User: The target is a bacterial mRNA interferase: MKRGEIWWVSLDPTQGSEIKKIRPCLVLTNDTLNRLRKTVFVVPLSTAAKSHPPITVEVVCQNKPAVAIVDQVRAVGKHRLKSKIEQSSVKTFTTVTKALSDILEIA

The starting minibinder is: DEELAKLNMSWRGWKFLAIIQINTLKREGISSKDLDKIIKEAAKVADEFRENSINSNDKELTKKLFKKLMKLFDKLDDYIVQ

Predicted complex (target, then binder):
């Protein structure tokens, strides 16, 4: 997996659920960290969430509108990334990273 | 070049990694005295990284502290991937 890719990710960490949640997620961490670490950072996407920037922001996935749930950014084990959907557009990636910067005040 | 980009990550970048990692562990309900020790050590090493970046910019020390941080984050990752 590489920075800016959108993947189907298994997000059910409890292992007690019989129904696993698989959601599209945007990969944030750079290729060097992704290679060196056992985890990657991802931001979940949703078609049902409402946009409230910078907490949730409008993006495009598979040429359709979606919402990145930026405040739910998390570390996931690489084994949870099941299949690649696409490389996100520069606009989508920049929108999400700007929202993260605003939330965390990282310059 | 890629190693240099990683060494140029600010102490705020390391703080972001730690915040996301800790919040992930909290969401998973993972907590222990051993985990607390790892978190405290990572904070100490991150502080040393910050001070070196501001005061001396010693590249050899930077590489050493970077390696320490990567080892500590690898231990934190083990709690997530189990």
């Amino acid at each position: 997996m590489k920075r800016g890719e959108i993947w189907w990710v298994s997000l059910d960490p409890t292992q007690g659920s019989e129904i696993k949640k698989i959601r599209p997620c945007l990969v944030l961490t750079n290729d060097t960290l992704n290679r060196l670490r056992k985890t990657v950072f991802v931001v979940p996407l949703s078609t049902a969430a409402k946009s409230h920037p910078p907490i949730t922001v409008e993006v495009v996935c598979q040429n359709k509108p979606a919402v990145a749930i930026v405040d739910q950014v998390r570390a996931v084990g690489k084994h949870r990334l099941k299949s690649k959907i696409e490389q996100s557009s520069v606009k989508t990636f920049t929108t999400v990273t700007k929202a993260l910067s605003d939330i965390l005040e990282i310059a | 070049d890629e190693e240099l980009a990683k060494l140029n990550m600010s102490w705020r970048g390391w703080k972001f990694l730690a915040i996301i990692q800790i919040n992930t562990l909290k969401r998973e309900g993972i907590s222990s005295k051993d985990l607390d020790k790892i978190i405290k050590e990572a904070a100490k090493v991150a502080d040393e990284f910050r001070e070196n970046s501001i005061n001396s910019n010693d590249k050899e020390l930077t590489k050493k502290l970077f390696k320490k941080l990567m080892k500590l984050f690898d231990k934190l990752d083990d709690y997530i991937v189990q």

All structures and binding changes here are computed predictions, not measurements.

What happens to binding when the binder carries phenylalanine in place of Glu28 and valine in place of Asp77?

Model: Binding probably deteriorates sharply, so the starting design remains the template for further mutations. Binder Asp77 forms a salt bridge with target Arg37 and hydrogen bonds to Thr39 and the Lys38 backbone, while binder Glu28 only grazes target Thr14. The variant cannot be placed reliably. Valine's lack of a charged, hydrogen-bonding group is a plausible cause, though neither mutation is isolated.

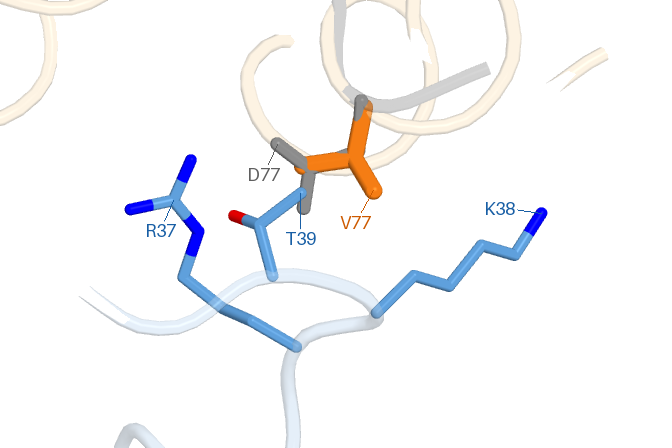
Valine in place of Asp77 is overlaid on the template's pose by target Arg37, Lys38 and Thr39, with the old side chain gray, the new orange and the target's residues blue. In every panel, a dashed line is a polar contact in that particular model; the text counts only contacts that most of the models share.

User: Does the variant with lysine in place of Asp74, glutamine in place of Asp77 and tryptophan in place of Asp78 retain less affinity than the template?

Model: Yes, it is predicted to retain far less, and is dropped. These aspartates on binder helix 4 pair with target Arg37 and Lys38. No dependable pose emerges, perhaps because the mutations remove negative charge and add a lysine opposite a positive patch.

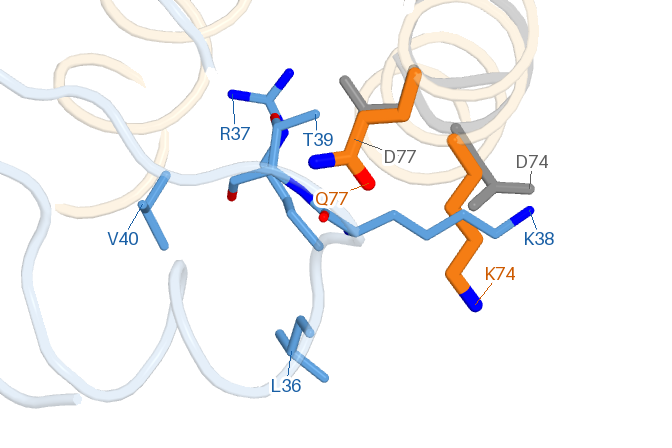
Glutamine in place of Asp77 and lysine in place of Asp74 are overlaid on the template's pose by target Arg37, Lys38 and Thr39.

User: True or false: glutamine in place of Glu2, arginine in place of Lys6 and histidine in place of Arg27 weaken the binder.

Model: True, predicted binding weakens, and the template stays. Binder Glu2 and Lys6 have no lasting contacts, but Arg27 hydrogen bonds to the backbone of target Asp71 and Val73. Histidine may be too short to do so, though the variant's pose is uncertain.

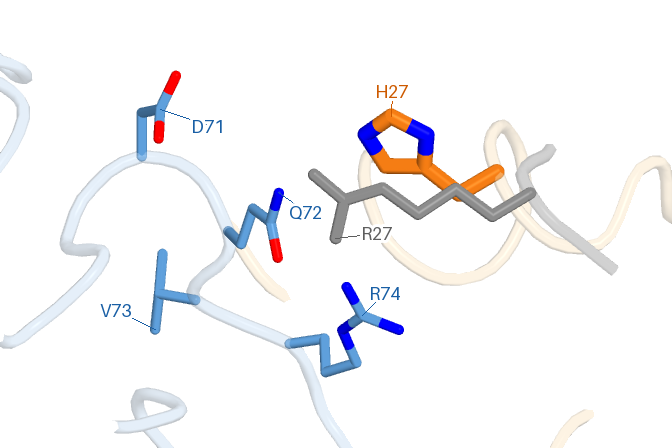
Histidine in place of Arg27 is shown with target Asp71, Val73 and Arg74.

User: What happens with phenylalanine in place of Leu7, methionine in place of Leu17 and leucine in place of Gln21?

Model: Binding probably improves greatly, and this becomes the template. Binder Leu7 has no regular partner, whereas Phe7 rests against target Thr32, Leu33 and Leu36. Binder Met17 keeps leucine's contact with target Phe41 and also reaches Leu33 and Arg37. Binder Leu21 trades a hydrogen bond to target Arg37 for packing against Phe41. Broader hydrophobic contact seems to outweigh losses along binder helix 4, including Asp74's salt bridge, but no single mutation can be credited.

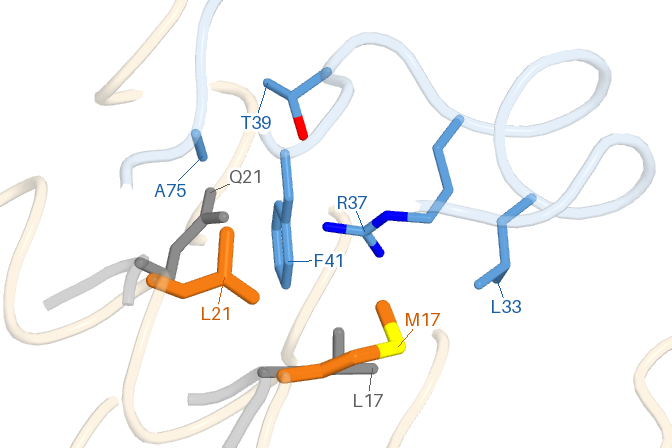
Methionine in place of Leu17 and leucine in place of Gln21 appear with target Leu33, Arg37 and Phe41.

User: Is affinity lower with methionine in place of Arg12, aspartate in place of Arg27, glutamine in place of Glu28 and tryptophan in place of Asp77?

Model: Yes, computed affinity is far lower, so the template holds. Binder Arg12 only brushes the target's tail, and binder Glu28 now hydrogen bonds to target Thr14. The variant has no trustworthy pose. Losing binder Arg27's hydrogen bonds and Asp77's salt bridge is the likelier explanation, since both positions also change in earlier setbacks.

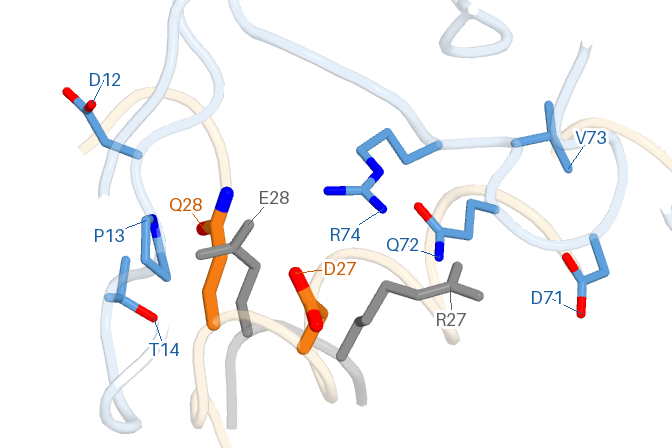
Aspartate in place of Arg27 and glutamine in place of Glu28 are overlaid on the template's pose by target Thr14, Asp71 and Val73.

User: True or false: lysine in place of Arg12, valine in place of Ile20 and methionine in place of Asn23 weaken binding.

Model: False; modelled binding barely shifts, and the template is unchanged. Binder Val20, though smaller, covers target Phe41, Val73 and Arg74 as isoleucine does. The binder merely loses faint contact at position 12 and gains some at 23.

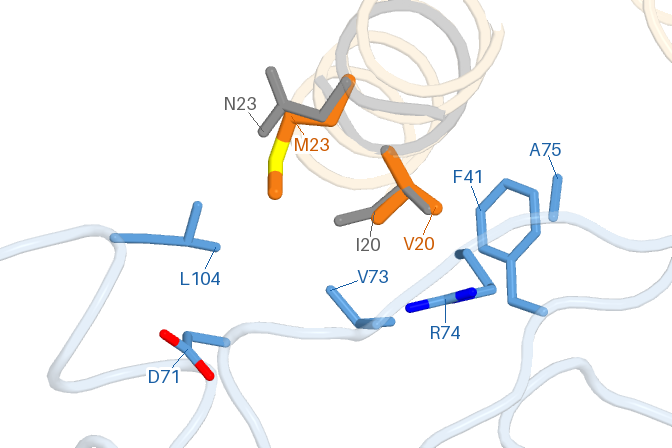
Valine in place of Ile20 and methionine in place of Asn23 appear with target Phe41, Asp71, Val73 and Arg74.

User: How does binding respond to valine in place of Glu3, histidine in place of Phe16 and methionine in place of Phe73?

Model: It probably stays level, and these mutations are not kept. Binder Phe16 lies against target Phe41, Leu100, Leu104 and Ile106, of which the more polar histidine retains only Leu104. Binder Val3 loses a marginal touch on target Leu36. Gains may compensate: binder Met73 settles against target Arg37, and binder Arg12 pairs with target Glu105.

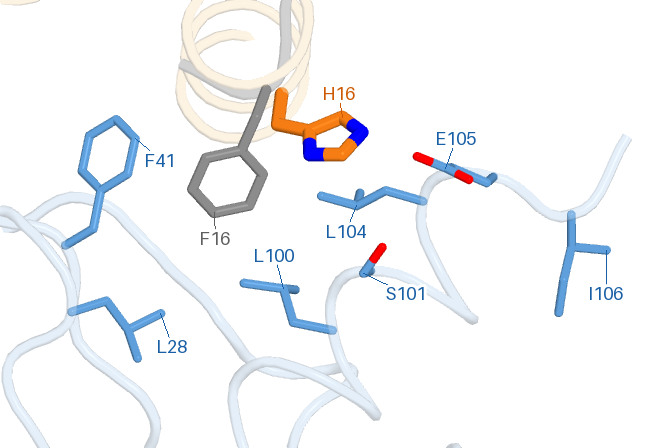
Histidine in place of Phe16 is shown with target Phe41, Leu100, Leu104 and Ile106.

User: Does the variant with tyrosine in place of Arg12 and isoleucine in place of Arg27 retain less affinity?

Model: Yes, it is expected to retain less, and is set aside. Binder position 12 stays peripheral. Binder Ile27 touches target Gln72 and Arg74, but its hydrocarbon side chain cannot hydrogen bond to the backbone of Asp71 and Val73. This suggests arginine's bonds are worth having despite the like charge of target Arg74 nearby.

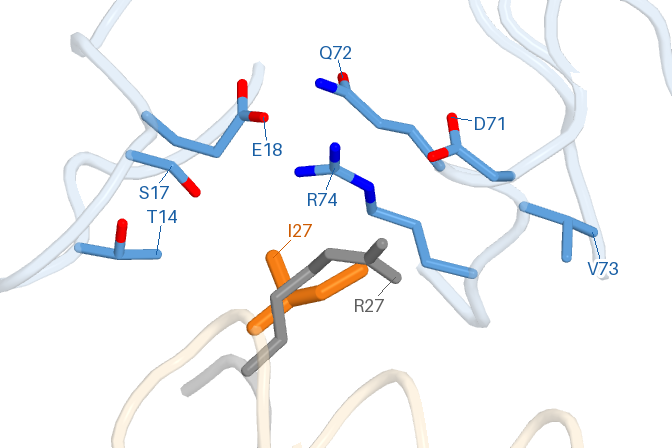
Isoleucine in place of Arg27 appears with target Asp71, Gln72, Val73 and Arg74.

User: True or false: lysine in place of Arg12, leucine in place of Trp14, valine in place of Ile20 and isoleucine in place of Val81 make a weaker binder.

Model: False, it is predicted to be stronger, and becomes the template. Binder Lys12 and Val20 keep their predecessors' contacts, Ile81 still leans on target Lys38, and binder Leu14 gives up tryptophan's contact with target Leu33. These contacts do not explain the gain.

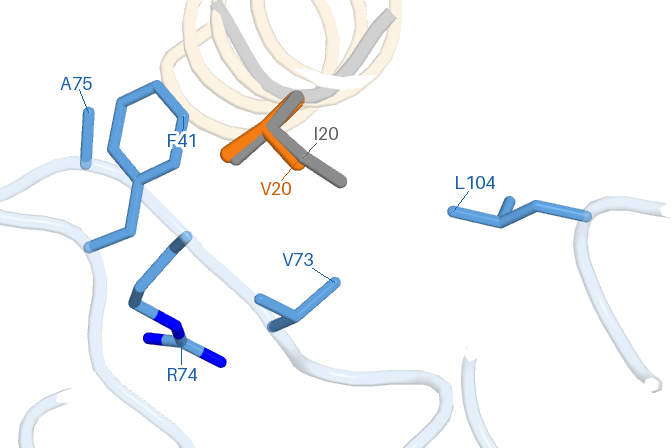
Valine in place of Ile20 is shown with target Phe41, Val73 and Arg74.

User: What happens with leucine in place of Phe7, methionine in place of Phe16, threonine in place of Leu21 and leucine in place of Glu28?

Model: Binding probably deteriorates, so the template stays. Binder Met16 holds only target Leu104, and binder Thr21 swaps packing against target Phe41 for a hydrogen bond to Arg37. Binder Leu7 gains contact with target Thr32 and Leu33, while binder position 28 remains marginal. Because histidine at 16 is tolerated with similar losses, withdrawing both binder 16 and 21 from target Phe41 may be what matters.

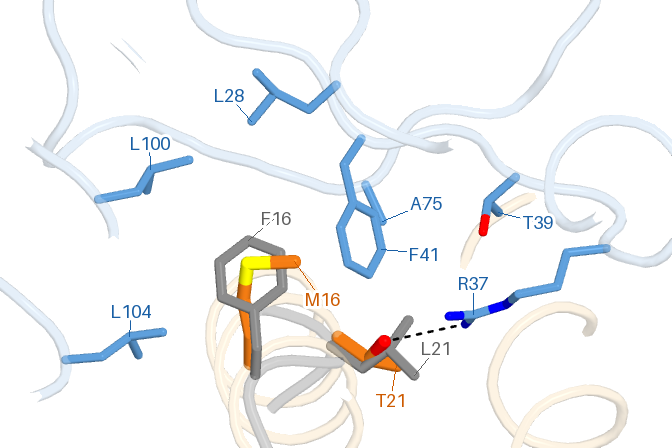
Methionine in place of Phe16 and threonine in place of Leu21 appear with target Arg37, Phe41 and Leu104.

User: Is less affinity retained with alanine in place of Met9, methionine in place of Phe16, isoleucine in place of Met17 and lysine in place of Glu60?

Model: Yes, predicted affinity falls, and nothing carries forward. Binder positions 9 and 60 make no stable contact either way. Binder Met16 loses target Ile106, and binder Ile17 keeps target Phe41 but loses Leu33 and Arg37. Branched isoleucine, like the original leucine, may lack methionine's reach.

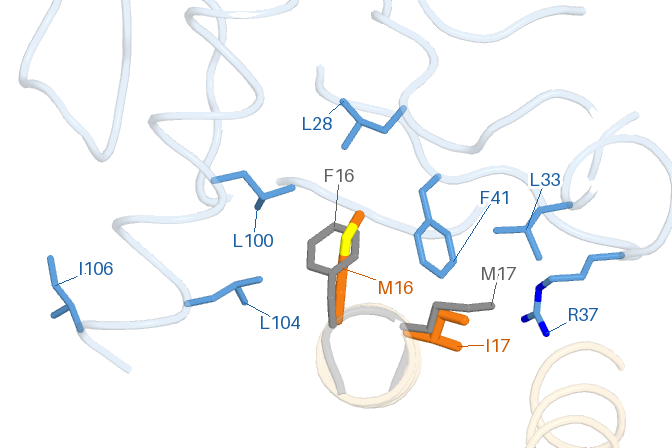
Methionine in place of Phe16 and isoleucine in place of Met17 appear with target Leu33, Arg37, Phe41 and Ile106.

User: True or false: phenylalanine in place of Met9 and tyrosine in place of Asp77 weaken the binder.

Model: True, it is computed to be much weaker, and is discarded. Binder Met9 has no consistent partner, whereas Asp77 bonds to target Arg37 and Thr39. The variant's placement is unresolved, but a bulky neutral ring presumably suits that polar site poorly.

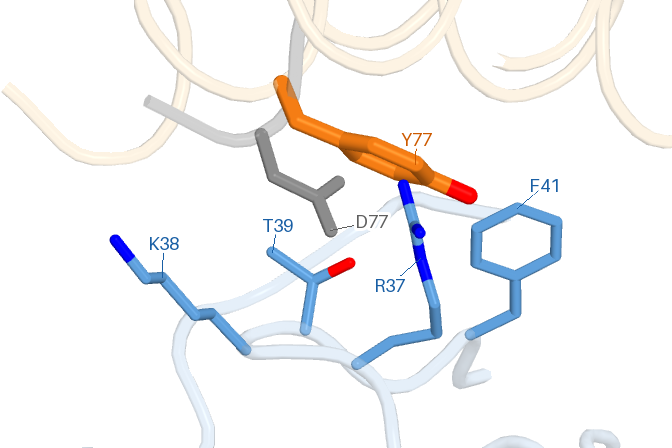
Tyrosine in place of Asp77 is overlaid on the template's pose by target Arg37, Lys38 and Thr39.

User: What do leucine in place of Lys15 and lysine in place of Glu28 do to binding?

Model: It probably stays level, leaving the template as it is. Binder position 15 stays off the interface. Binder Lys28 turns a glancing contact with target Gln15 into a salt bridge with Asp12, without evident benefit. Such pairs often gain little because water competes for both charges.

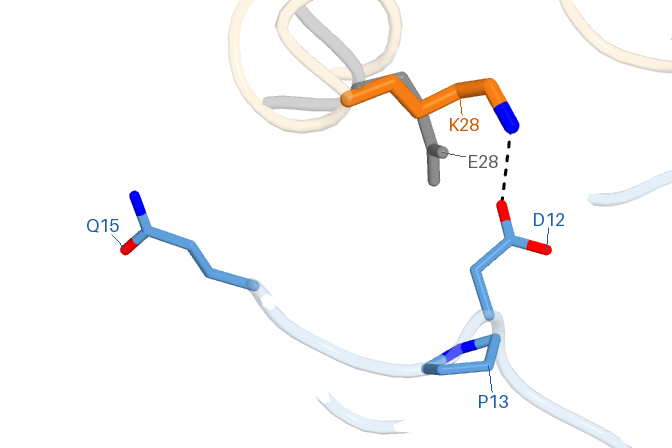
Lysine in place of Glu28 is shown with target Asp12, Pro13 and Gln15.

User: Does affinity drop with methionine in place of Phe16, leucine in place of Phe73, serine in place of Asp77 and valine in place of Ile80?

Model: Yes, modelled affinity drops steeply, and the template stands. Binder Ser77 only skims target Arg37 and Thr39, without aspartate's salt bridge or hydrogen bond, and binder Met16 loses target Phe41 and Ile106. Binder Leu73 remains marginal, while Val80 keeps target Thr39 and adds Ala75. The missing carboxylate is the leading suspect, as every round replacing binder Asp77 fares far worse, though always alongside other mutations.

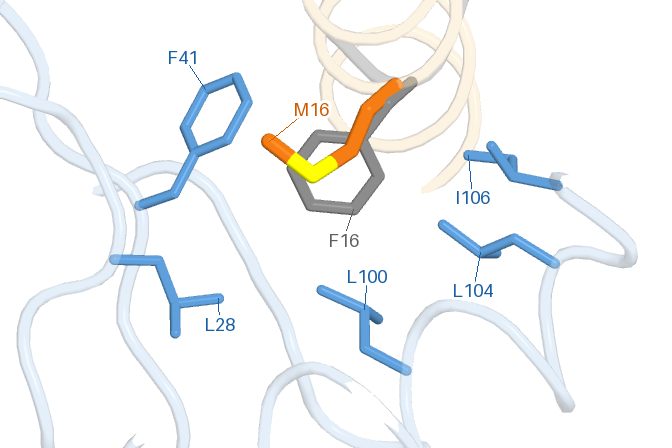
Methionine in place of Phe16 appears with target Phe41, Leu100, Leu104 and Ile106.

User: True or false: serine in place of Asp1 and leucine in place of Lys15 weaken binding.

Model: False, predicted binding strengthens, and both join the template. Neither position steadily touches the target, before or after. Binder Asn8 gains a backbone hydrogen bond to target Asn30, and binder Ile80 meets target Ala75. Both contacts also arise in the level round containing Leu15, so they leave the improvement unexplained.

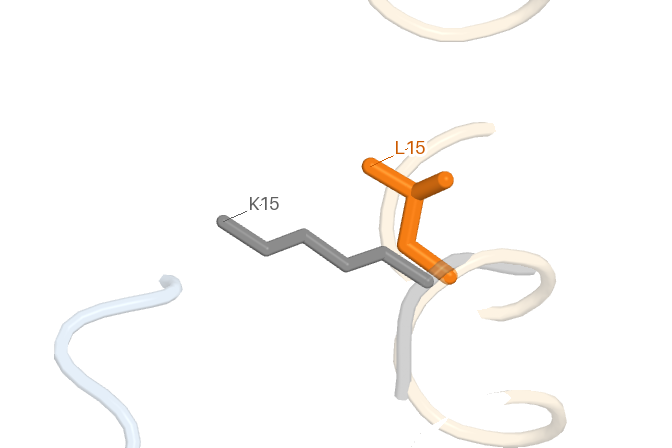
Leucine in place of Lys15 is shown with no target residue near enough to draw.

User: What happens with methionine in place of Asn23 and leucine in place of Tyr79?

Model: Binding probably deteriorates, so neither is kept. Neither original residue engages the target steadily, and of the replacements only Met23 grazes it, at Asp71. Binder Phe7 and Asn8 lose backbone hydrogen bonds to target Asn30, and binder Ile80 leaves target Ala75, although binder Ile81 gains target Thr39 and Gly77. The cost may be indirect, through a shift in how the binder sits.

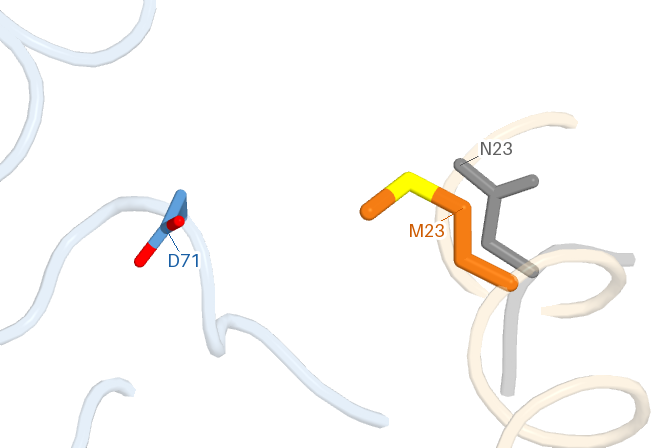
Methionine in place of Asn23 is shown with target Asp71.

User: Which design is best overall?

Model: The current template, which is predicted to bind far better than the start. It carries Ser1, Phe7, Lys12, Leu14, Leu15, Met17, Val20, Leu21 and Ile81.

Its sequence is: SEELAKFNMSWKGLLFMAIVLINTLKREGISSKDLDKIIKEAAKVADEFRENSINSNDKELTKKLFKKLMKLFDKLDDYIIQ

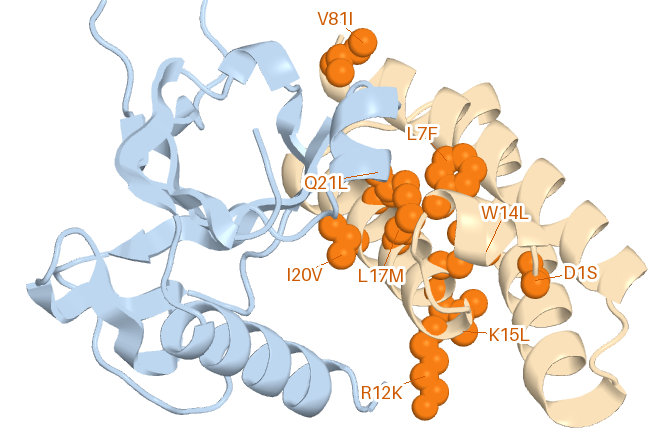
The whole final complex has the target in pale blue and the binder in pale orange, with side chains that differ from the start as orange spheres.

User: What does this target want from a binder?

Model: The predictions favor a hydrophobic core flanked by polar anchors. On binder helix 2, Phe16, Met17, Val20 and Leu21 surround target Phe41, with the long methionine also reaching Leu33 and Arg37. Valine and isoleucine both appear to serve at binder position 20.

The favored anchors are binder Arg27, bonding to the backbone of target Asp71 and Val73, and binder Asp77, holding target Arg37 and Thr39. Binder Asp74 and Asp78 add negative charge opposite target Arg37 and Lys38.

Because the mutations come in groups, these preferences are inferred. The predictions disfavor replacing binder Asp77 above all, and also replacing Arg27. They likewise count against combinations that thin the binder's hydrophobic packing, such as methionine at 16 with isoleucine at 17 or threonine at 21.